Designing an antibody against an archaeal Mrr-like domain

A single tryptophan marks this site, sitting on a strand beside helices rich in lysine. The target is an archaeal restriction system protein with an Mrr-like N-terminal domain, and the binder is an antibody Fv. All structures and binding outcomes here are computed predictions, not measurements.

Target sequence: MPRDNEVKLIAKLLLERLANMDKWGGAHSELKRVAKSLPLYIRETAKGKKQINQAVKLLLNQRFLLMKPSTGEWHVSLNPSMKKEIMDFIEENDKEDYKI

Starting design: VH: QVQLVQSGAEVKKPGASVKVSCKVSGYSLTKHNTHWVRQAPGKGLEWMGGFIVWLDETIYAQKFQGRVTMTEDTSTDTAYMELSSLRSEDTAVYYCATHKTDFLSDEELRPWGRGTLVTVSS VL: QSALTQPPSASGSPGQSVTISCTGTSSNIGGGASVSWYQQHPGKAPKLMIYEVDKRPSGVPDRFSGSKSGNTASLTVSGLQAEDEADYYCSSDDFSLGVLVFGTGTKVTVL

Predicted structure:
Amino acid sequence: MPRDNEVKLIAKLLLERLANMDKWGGAHSELKRVAKSLPLYIRETAKGKKQINQAVKLLLNQRFLLMKPSTGEWHVSLNPSMKKEIMDFIEENDKEDYKI
Amino acid sequence: QVQLVQSGAEVKKPGASVKVSCKVSGYSLTKHNTHWVRQAPGKGLEWMGGFIVWLDETIYAQKFQGRVTMTEDTSTDTAYMELSSLRSEDTAVYYCATHKTDFLSDEELRPWGRGTLVTVSS
Amino acid sequence: QSALTQPPSASGSPGQSVTISCTGTSSNIGGGASVSWYQQHPGKAPKLMIYEVDKRPSGVPDRFSGSKSGNTASLTVSGLQAEDEADYYCSSDDFSLGVLVFGTGTKVTVL
């Protein structure tokens, strides 16, 4: 499945950004802001926008993210109980390339 | 409980524009991604584009890029689709349809509006 | 814009089963994209019957079932009833185009 790796790369980038900002458990960030910090070549295309959405769904299904809904804005943090799995995921996907 | 109420049928001449509205009730527009799908008489469903609320982005099908604009007014919970430079082949029923933005649901479209017939004739 | 390929028609007698195929590519169904199925009666809006390949929304009877293998998804309507006579459309995300695609549609006739 050739495009699965691109979604996982985006998921890894999202996790890295949250980890670098130390956003664990109760320490939330606005999901939209984290997504808008991704490289322009990912987020400016229809494909990339869809893949960002899919990456967030992947991370939620894996229970790597904790989400707090609000009016028009979602807040997100890394799940501390999944720290090993999150760091393993980042390491496993470090070599993936995003193809334009 | 979510209901989509679309604007009424329209008759347009070639070269004109049309703006179809879709009012959401029962929930806020900020809780659902709105999609626009059209169906020419006797033909199948054709996706035109959709809004990703949490990302604040719109994706248009390539066929309509440059002719379609999709907007939302959250103060009235109303979505709009405007199609310009109309041709006879744009004659179709135009549907709005939604799915929740909770990320745990797939790209399932429910509910659907009843459709708005747009007829383009000279 | 690509479409998913469906047979133009299918038919069965009351009480029988009808299976509708929906064939895509590695950029959509074959790439692990979720699949939905919609039922449309004449003059009506489409109604969601199956989502995420094999899940039924509340209010859809369990005689509607979905499956997927490779590039092909299938909708099976068992215990066929007169009200099942309708057009059926599959849909899937397309990862390469970043759009939602619909199938070409299948008219189901109850004999």

Numbering runs sequentially along each chain, without an antibody numbering scheme. At the start, heavy-chain W54 and F103 meet the target's hydrophobic residues, while acidic side chains face its lysines. Each variant is built on and compared with the reference, the best design so far, and its substitutions are kept only if it becomes the new reference.

1. What does heavy-chain L55D+I59E with light-chain G98I do? In CDR-H2, L55 rests against target K49 and hydrogen-bonds through its backbone to K36, while I59 lies along target A46, K49 and K50. G98, in CDR-L3, grazes target A46, K47 and K50. Result: The combination is predicted to impair binding severely, with no reliable placement. Acids may be poor replacements for side chains that lean on the lysines' hydrocarbon stems, but no substitution is isolated.

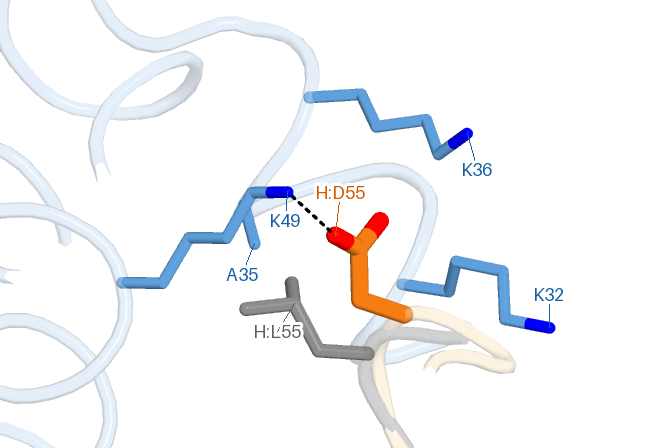
Heavy-chain L55D near target K36 and K49, with the old side chain gray, the new one orange and target residues blue. Throughout, dashed lines are the polar contacts of just the one model drawn; the description keeps to bonds found in a majority of the models.

2. How does heavy-chain E57D+D102S+L104F fare? E57, in CDR-H2, forms salt bridges with target K36 and K49. In CDR-H3, D102 skims target W74, and L104 skims target L60 and N61. Result: Binding is predicted to be greatly impaired. Without a dependable pose, the shorter acid, lost charge and added bulk cannot be weighed separately.

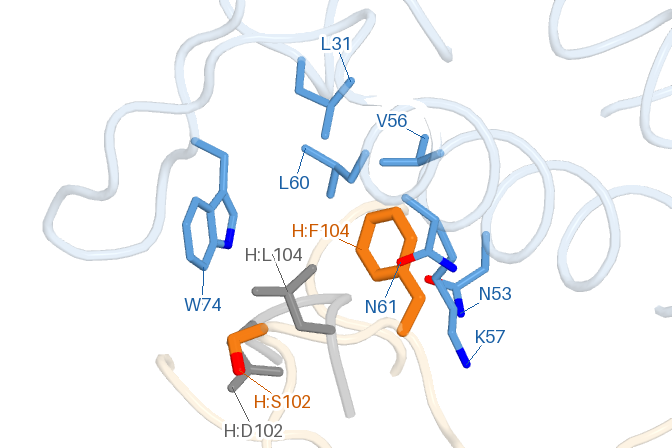
Heavy-chain L104F+D102S overlaid on the earlier pose, near target L60, N61 and W74.

3. What follows from light-chain S96E? This CDR-L3 serine only brushes target R3 and K47. Result: The substitution is predicted to improve binding, and the variant becomes the reference. E96 forms a salt bridge with target K47, probably because glutamate supplies the reach and charge that serine lacks.

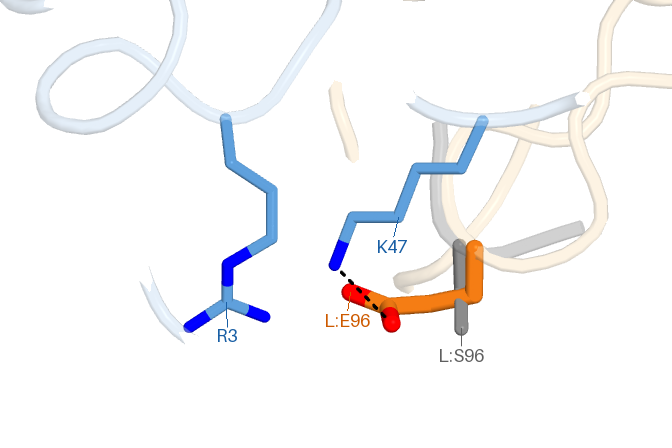
Light-chain S96E beside target R3 and K47.

4. What about heavy-chain L55G with light-chain G31I+F95Y? L55 touches target K36, K49 and I52. G31, in CDR-L1, grazes target M1, and F95, in CDR-L3, rests on target Q54. Result: Together they are predicted to impair binding sharply, and no trustworthy pose emerges. Glycine removes the leucine's packing surface, though either light-chain change could also contribute.

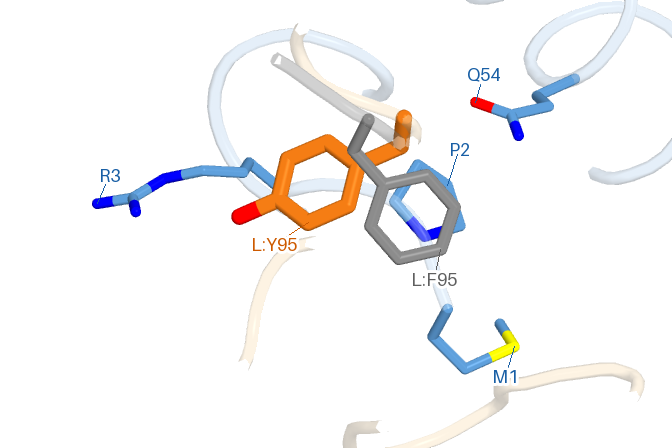
Light-chain F95Y overlaid on the earlier pose, near target R3 and Q54.

5. What happens with light-chain E96W? The glutamate pairs with target K47. Result: This exchange is predicted to impair binding. The tryptophan lies against target R3, which apparently does not repay the lost salt bridge.

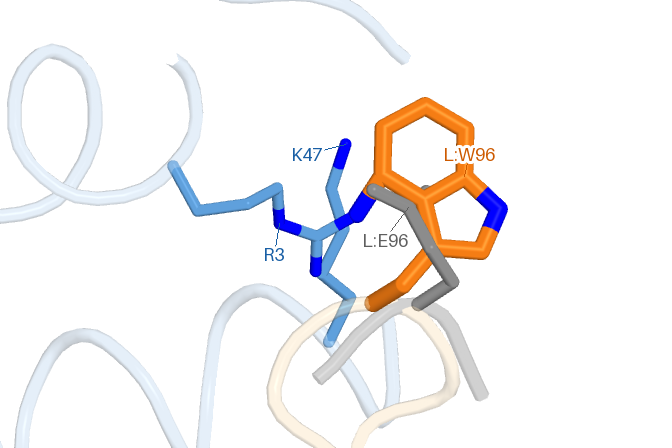
Light-chain E96W beside target R3 and K47.

6. How does light-chain G98Y compare? The glycine makes only glancing contact with target A46, K47 and K50. Result: Tyrosine is predicted to impair binding. It settles against target K47 and K50, but light-chain E96 loses its bridge to target K47 and light-chain F95 leaves target Q54. The ring probably crowds out its neighbours' interactions.

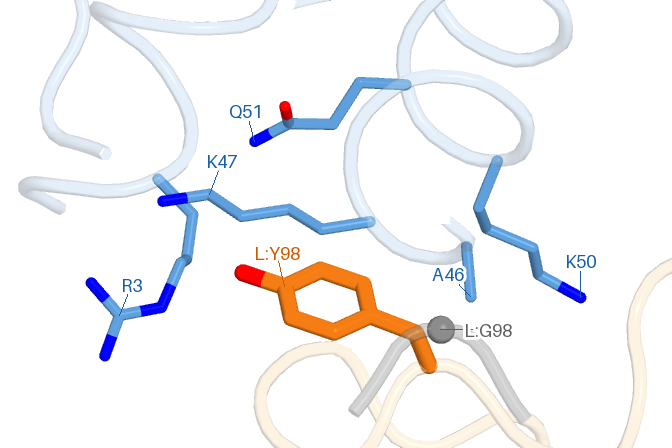
Light-chain G98Y near target A46, K47 and K50.

7. What comes of heavy-chain L55M with light-chain G32L+A33M? L55 touches target K36, K49 and I52, while the two CDR-L1 residues have no consistent target contact. Result: The set is predicted to impair binding, and the pose moves. Light-chain L32 reaches target K8 and L58, light-chain M33 meets target Q54, and heavy-chain D56 and E107 gain salt bridges to target K32 and K57, respectively. M55 keeps the packing, but backbone hydrogen bonds from heavy-chain 55 to target K36 and heavy-chain T58 to target K49 disappear. Those losses may outweigh the gains.

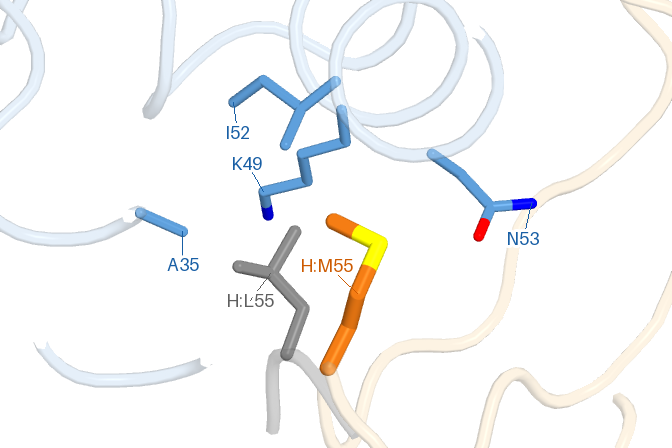
Heavy-chain L55M near target K49 and I52.

8. What is the effect of heavy-chain F103E? This CDR-H3 ring sits against target L31, V56, L60, M67 and W74. Result: Glutamate is predicted to impair binding drastically, leaving the pose unresolved. Stripping water from a charge to place it on this hydrophobic patch is probably costly.

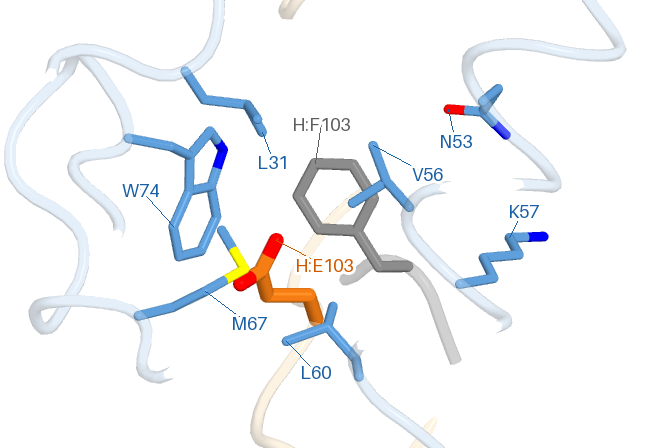
Heavy-chain F103E overlaid on the earlier pose, near target L31, V56, L60, M67 and W74.

9. How does heavy-chain L55I with light-chain G31R+D93E perform? L55 contacts target K36, K49 and I52, G31 brushes target M1, and D93, in CDR-L3, pairs with target K50. Result: The variant is predicted to impair binding heavily and cannot be placed reliably. Two changes are conservative and the third adds positive charge near a basic surface, but the cause remains open.

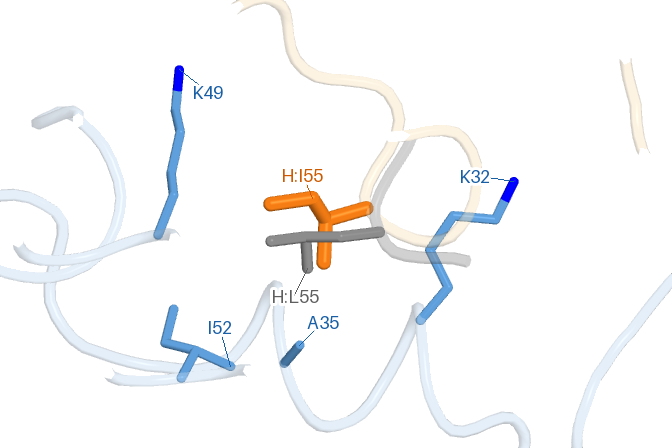
Heavy-chain L55I near target A35, K49 and I52.

10. What does heavy-chain F103V do? The phenylalanine spans target L31, V56, L60, M67 and W74. Result: Valine is predicted to impair binding. It touches target V56, K57 and L60 but misses L31, M67 and W74, so it is likely too small to cover the patch. Heavy-chain W54 gains contact with target N53, and light-chain D93 replaces heavy-chain I59 in packing against target K50.

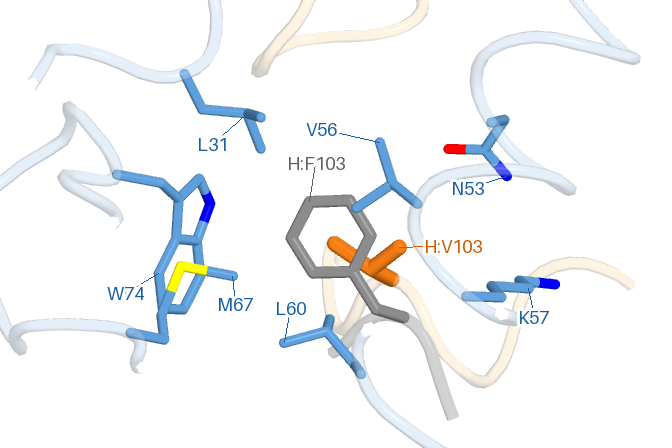
Heavy-chain F103V near target V56, K57, L60 and W74.

11. What about heavy-chain I52L+F103Y with light-chain D93N? I52, in CDR-H2, leans on target K49, F103 covers the hydrophobic patch, and D93 bridges to target K50. Result: Binding is predicted to be strongly impaired, with no credible pose. Asparagine gives up the charge needed for a salt bridge, a plausible cost, but none of these changes is tested alone.

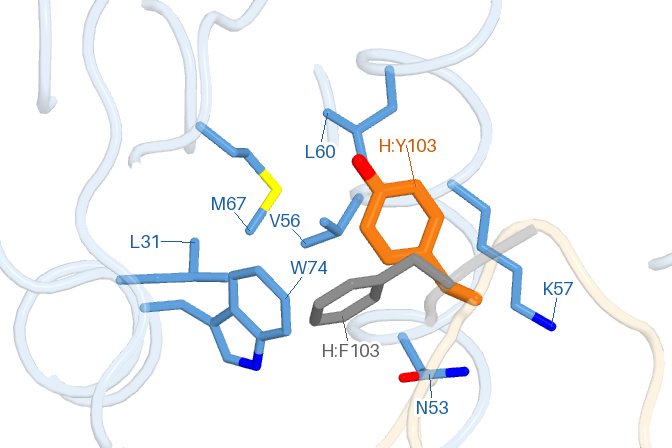
Heavy-chain F103Y overlaid on the earlier pose, near target V56, L60, M67 and W74.

12. How does heavy-chain L55F fare? Leucine nestles against target K49 and I52, with a backbone hydrogen bond to target K36. Result: The larger residue is predicted to impair binding. F55 touches target A35, K36, K49 and I52, and heavy-chain W54 gains target N53 and W74, but the hydrogen bond is gone. Fit may matter more here than hydrophobic area.

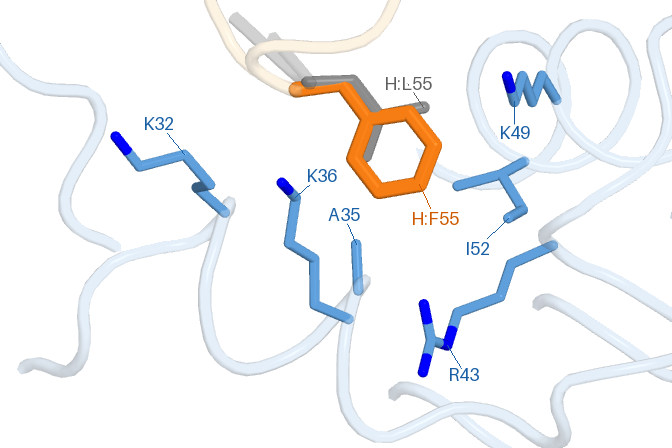
Heavy-chain L55F near target A35, K36, K49 and I52.

13. What follows from heavy-chain S105K with light-chain G31P+D93I? S105, in CDR-H3, skims target K57, G31 skims target M1, and D93 pairs with target K50. Result: These substitutions are predicted to impair binding badly, and the placement is uncertain. Adding a lysine and removing an acid plausibly suits this positive surface poorly, and proline could also distort CDR-L1.

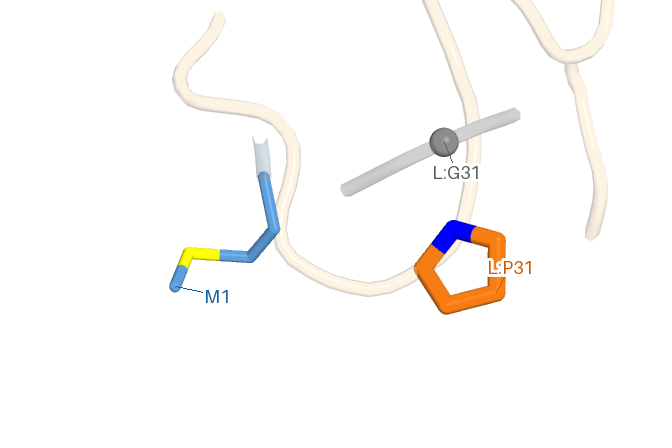
Light-chain G31P overlaid on the earlier pose, beside target M1.

14. What happens with heavy-chain E57K+L104Q and light-chain G98S? E57 bridges target K36 and K49, L104 grazes target K57 and N61, and G98 grazes target A46, K47 and K50. Result: The variant is predicted to impair binding by a wide margin and finds no dependable pose. Repulsion between the new lysine and the target's lysines is a likely, though unisolated, cause.

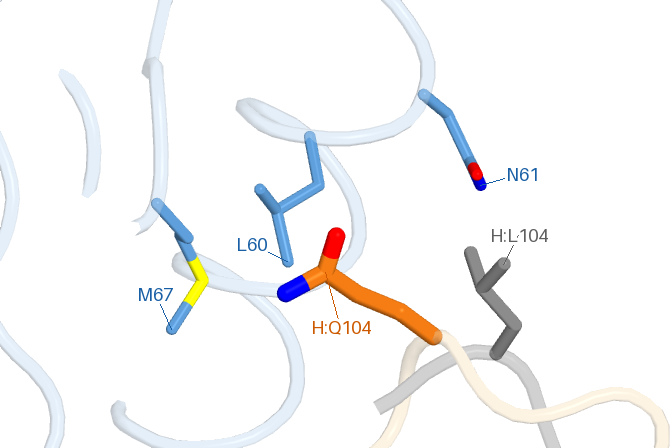
Heavy-chain L104Q overlaid on the earlier pose, near target L60, N61 and M67.

15. How does heavy-chain L55E+S105I+D106P compare? L55 touches target K36, K49 and I52, while S105 and D106 in CDR-H3 lightly contact target K57. Result: Binding is predicted to be severely impaired, with the pose undetermined. The lost leucine packing or a proline-stiffened loop could each be responsible.

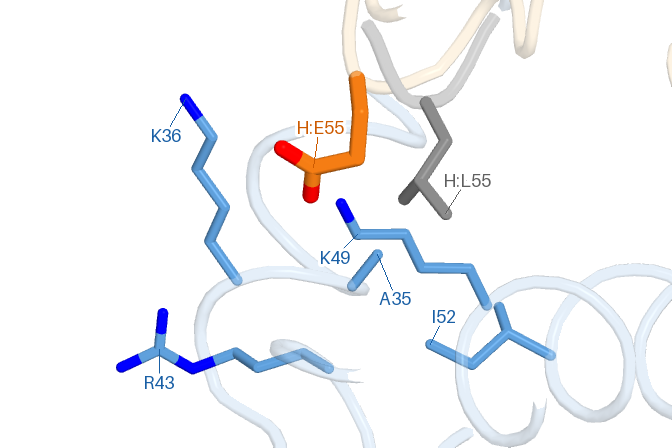
Heavy-chain L55E near target K36, K49 and I52.

16. What does heavy-chain E57D do alone? The glutamate reaches both target K36 and K49. Result: Shortening it is predicted to impair binding. Aspartate keeps the bridge to target K49 but loses K36, and heavy-chain F103 slips off target W74. The acid's length appears to matter along with its charge.

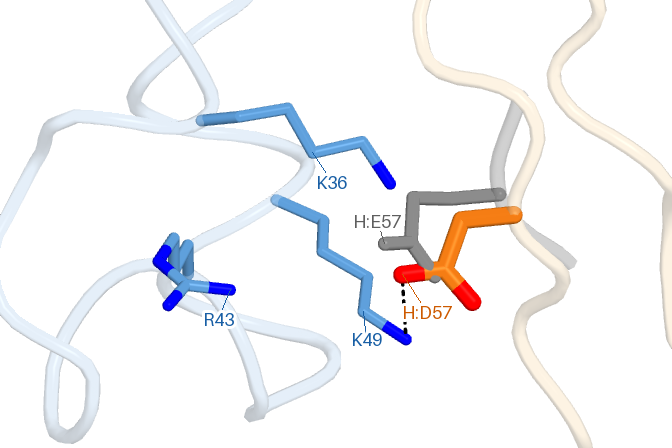
Heavy-chain E57D near target K36 and K49.

17. What comes of heavy-chain D56A+L104I with light-chain D93F? D56, in CDR-H2, brushes target K32 and K36, L104 brushes target K57 and N61, and D93 bridges to target K50. Result: The combination is predicted to impair binding greatly, giving no reliable pose. Removing two acids probably reduces attraction to the lysines, although individual effects are unknown.

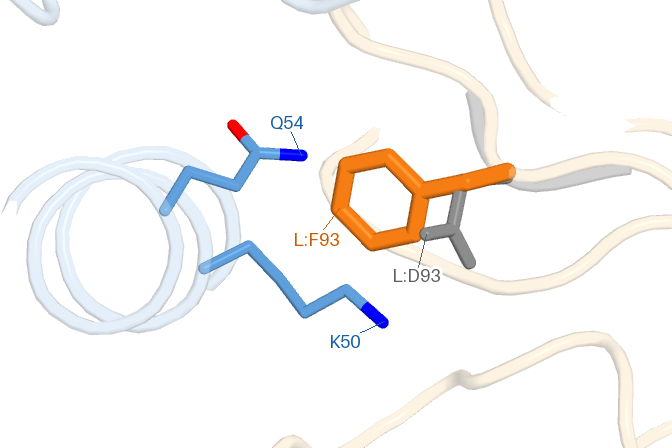
Light-chain D93F overlaid on the earlier pose, near target K50 and Q54.

18. What is the effect of heavy-chain T30L+K31Y+F103Y? In CDR-H1, T30 has no lasting target contact and K31 grazes target S70, while F103 covers the hydrophobic patch. Result: The trio is predicted to improve binding greatly and becomes the reference. Heavy-chain L30 lies against target G72 and E73 and hydrogen-bonds through its backbone to target W74, which heavy-chain Y31 also touches. Heavy-chain Y103 now sits by target K57, L60 and N61. Heavy-chain W54 gains target K57 and L60 while giving up A35, I52 and its hydrogen bond to N53, and heavy-chain I52 picks up target N53. The new grip around target W74 may explain the gain, but no substitution earns sole credit: F103Y also appears in variant 11, with the opposite outcome.

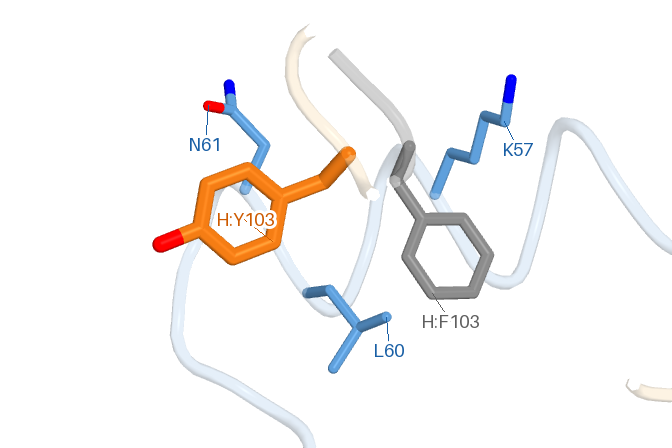
Heavy-chain F103Y, with the old binder overlaid on the new pose, near target K57, L60 and N61.

The best design overall is variant 18, carrying heavy-chain T30L+K31Y+F103Y and light-chain S96E. It is predicted to improve binding greatly over the start, and its interface is modelled with confidence.

Final design: VH: QVQLVQSGAEVKKPGASVKVSCKVSGYSLLYHNTHWVRQAPGKGLEWMGGFIVWLDETIYAQKFQGRVTMTEDTSTDTAYMELSSLRSEDTAVYYCATHKTDYLSDEELRPWGRGTLVTVSS VL: QSALTQPPSASGSPGQSVTISCTGTSSNIGGGASVSWYQQHPGKAPKLMIYEVDKRPSGVPDRFSGSKSGNTASLTVSGLQAEDEADYYCSSDDFELGVLVFGTGTKVTVL

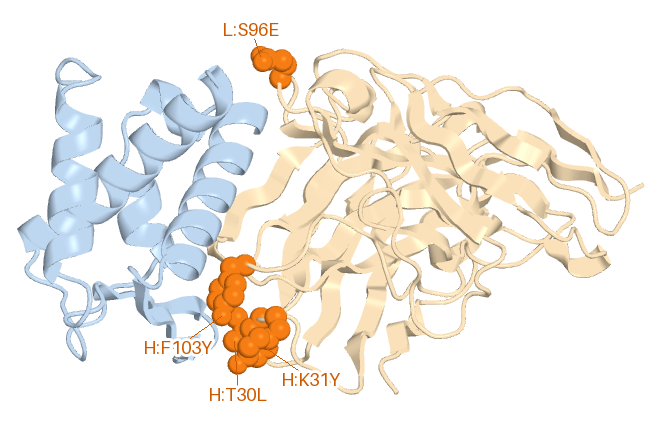
The whole final complex, with the target pale blue, the binder pale orange and side chains that differ from the start as orange spheres.

The predictions favor a large aromatic residue on the patch formed by target L31, V56, L60, M67 and W74. Heavy-chain W54 fills that role in the final design, with heavy-chain Y103 alongside. They also favor the accompanying pair of heavy-chain L30 and Y31, hydrophobic and aromatic, against target G72 to W74.

Around this core, they favor acids facing target lysines: heavy-chain D56 at K32, heavy-chain E57 at K49, light-chain D93 at K50 and light-chain E96 at K47. Single substitutions support glutamate at heavy-chain 57 and light-chain 96, while the evidence for the aspartates comes from combined changes. Aliphatic heavy-chain I52, L55 and I59 cover the target helix from A46 to N53, and every variant replacing that leucine is predicted to impair binding.

The predictions argue against a small or acidic residue at heavy-chain 103, a shorter acid at heavy-chain 57, and bulky rings at heavy-chain 55 or light-chain 96 and 98. More tentatively, they disfavor removing acids or adding positive charge opposite the target's lysines.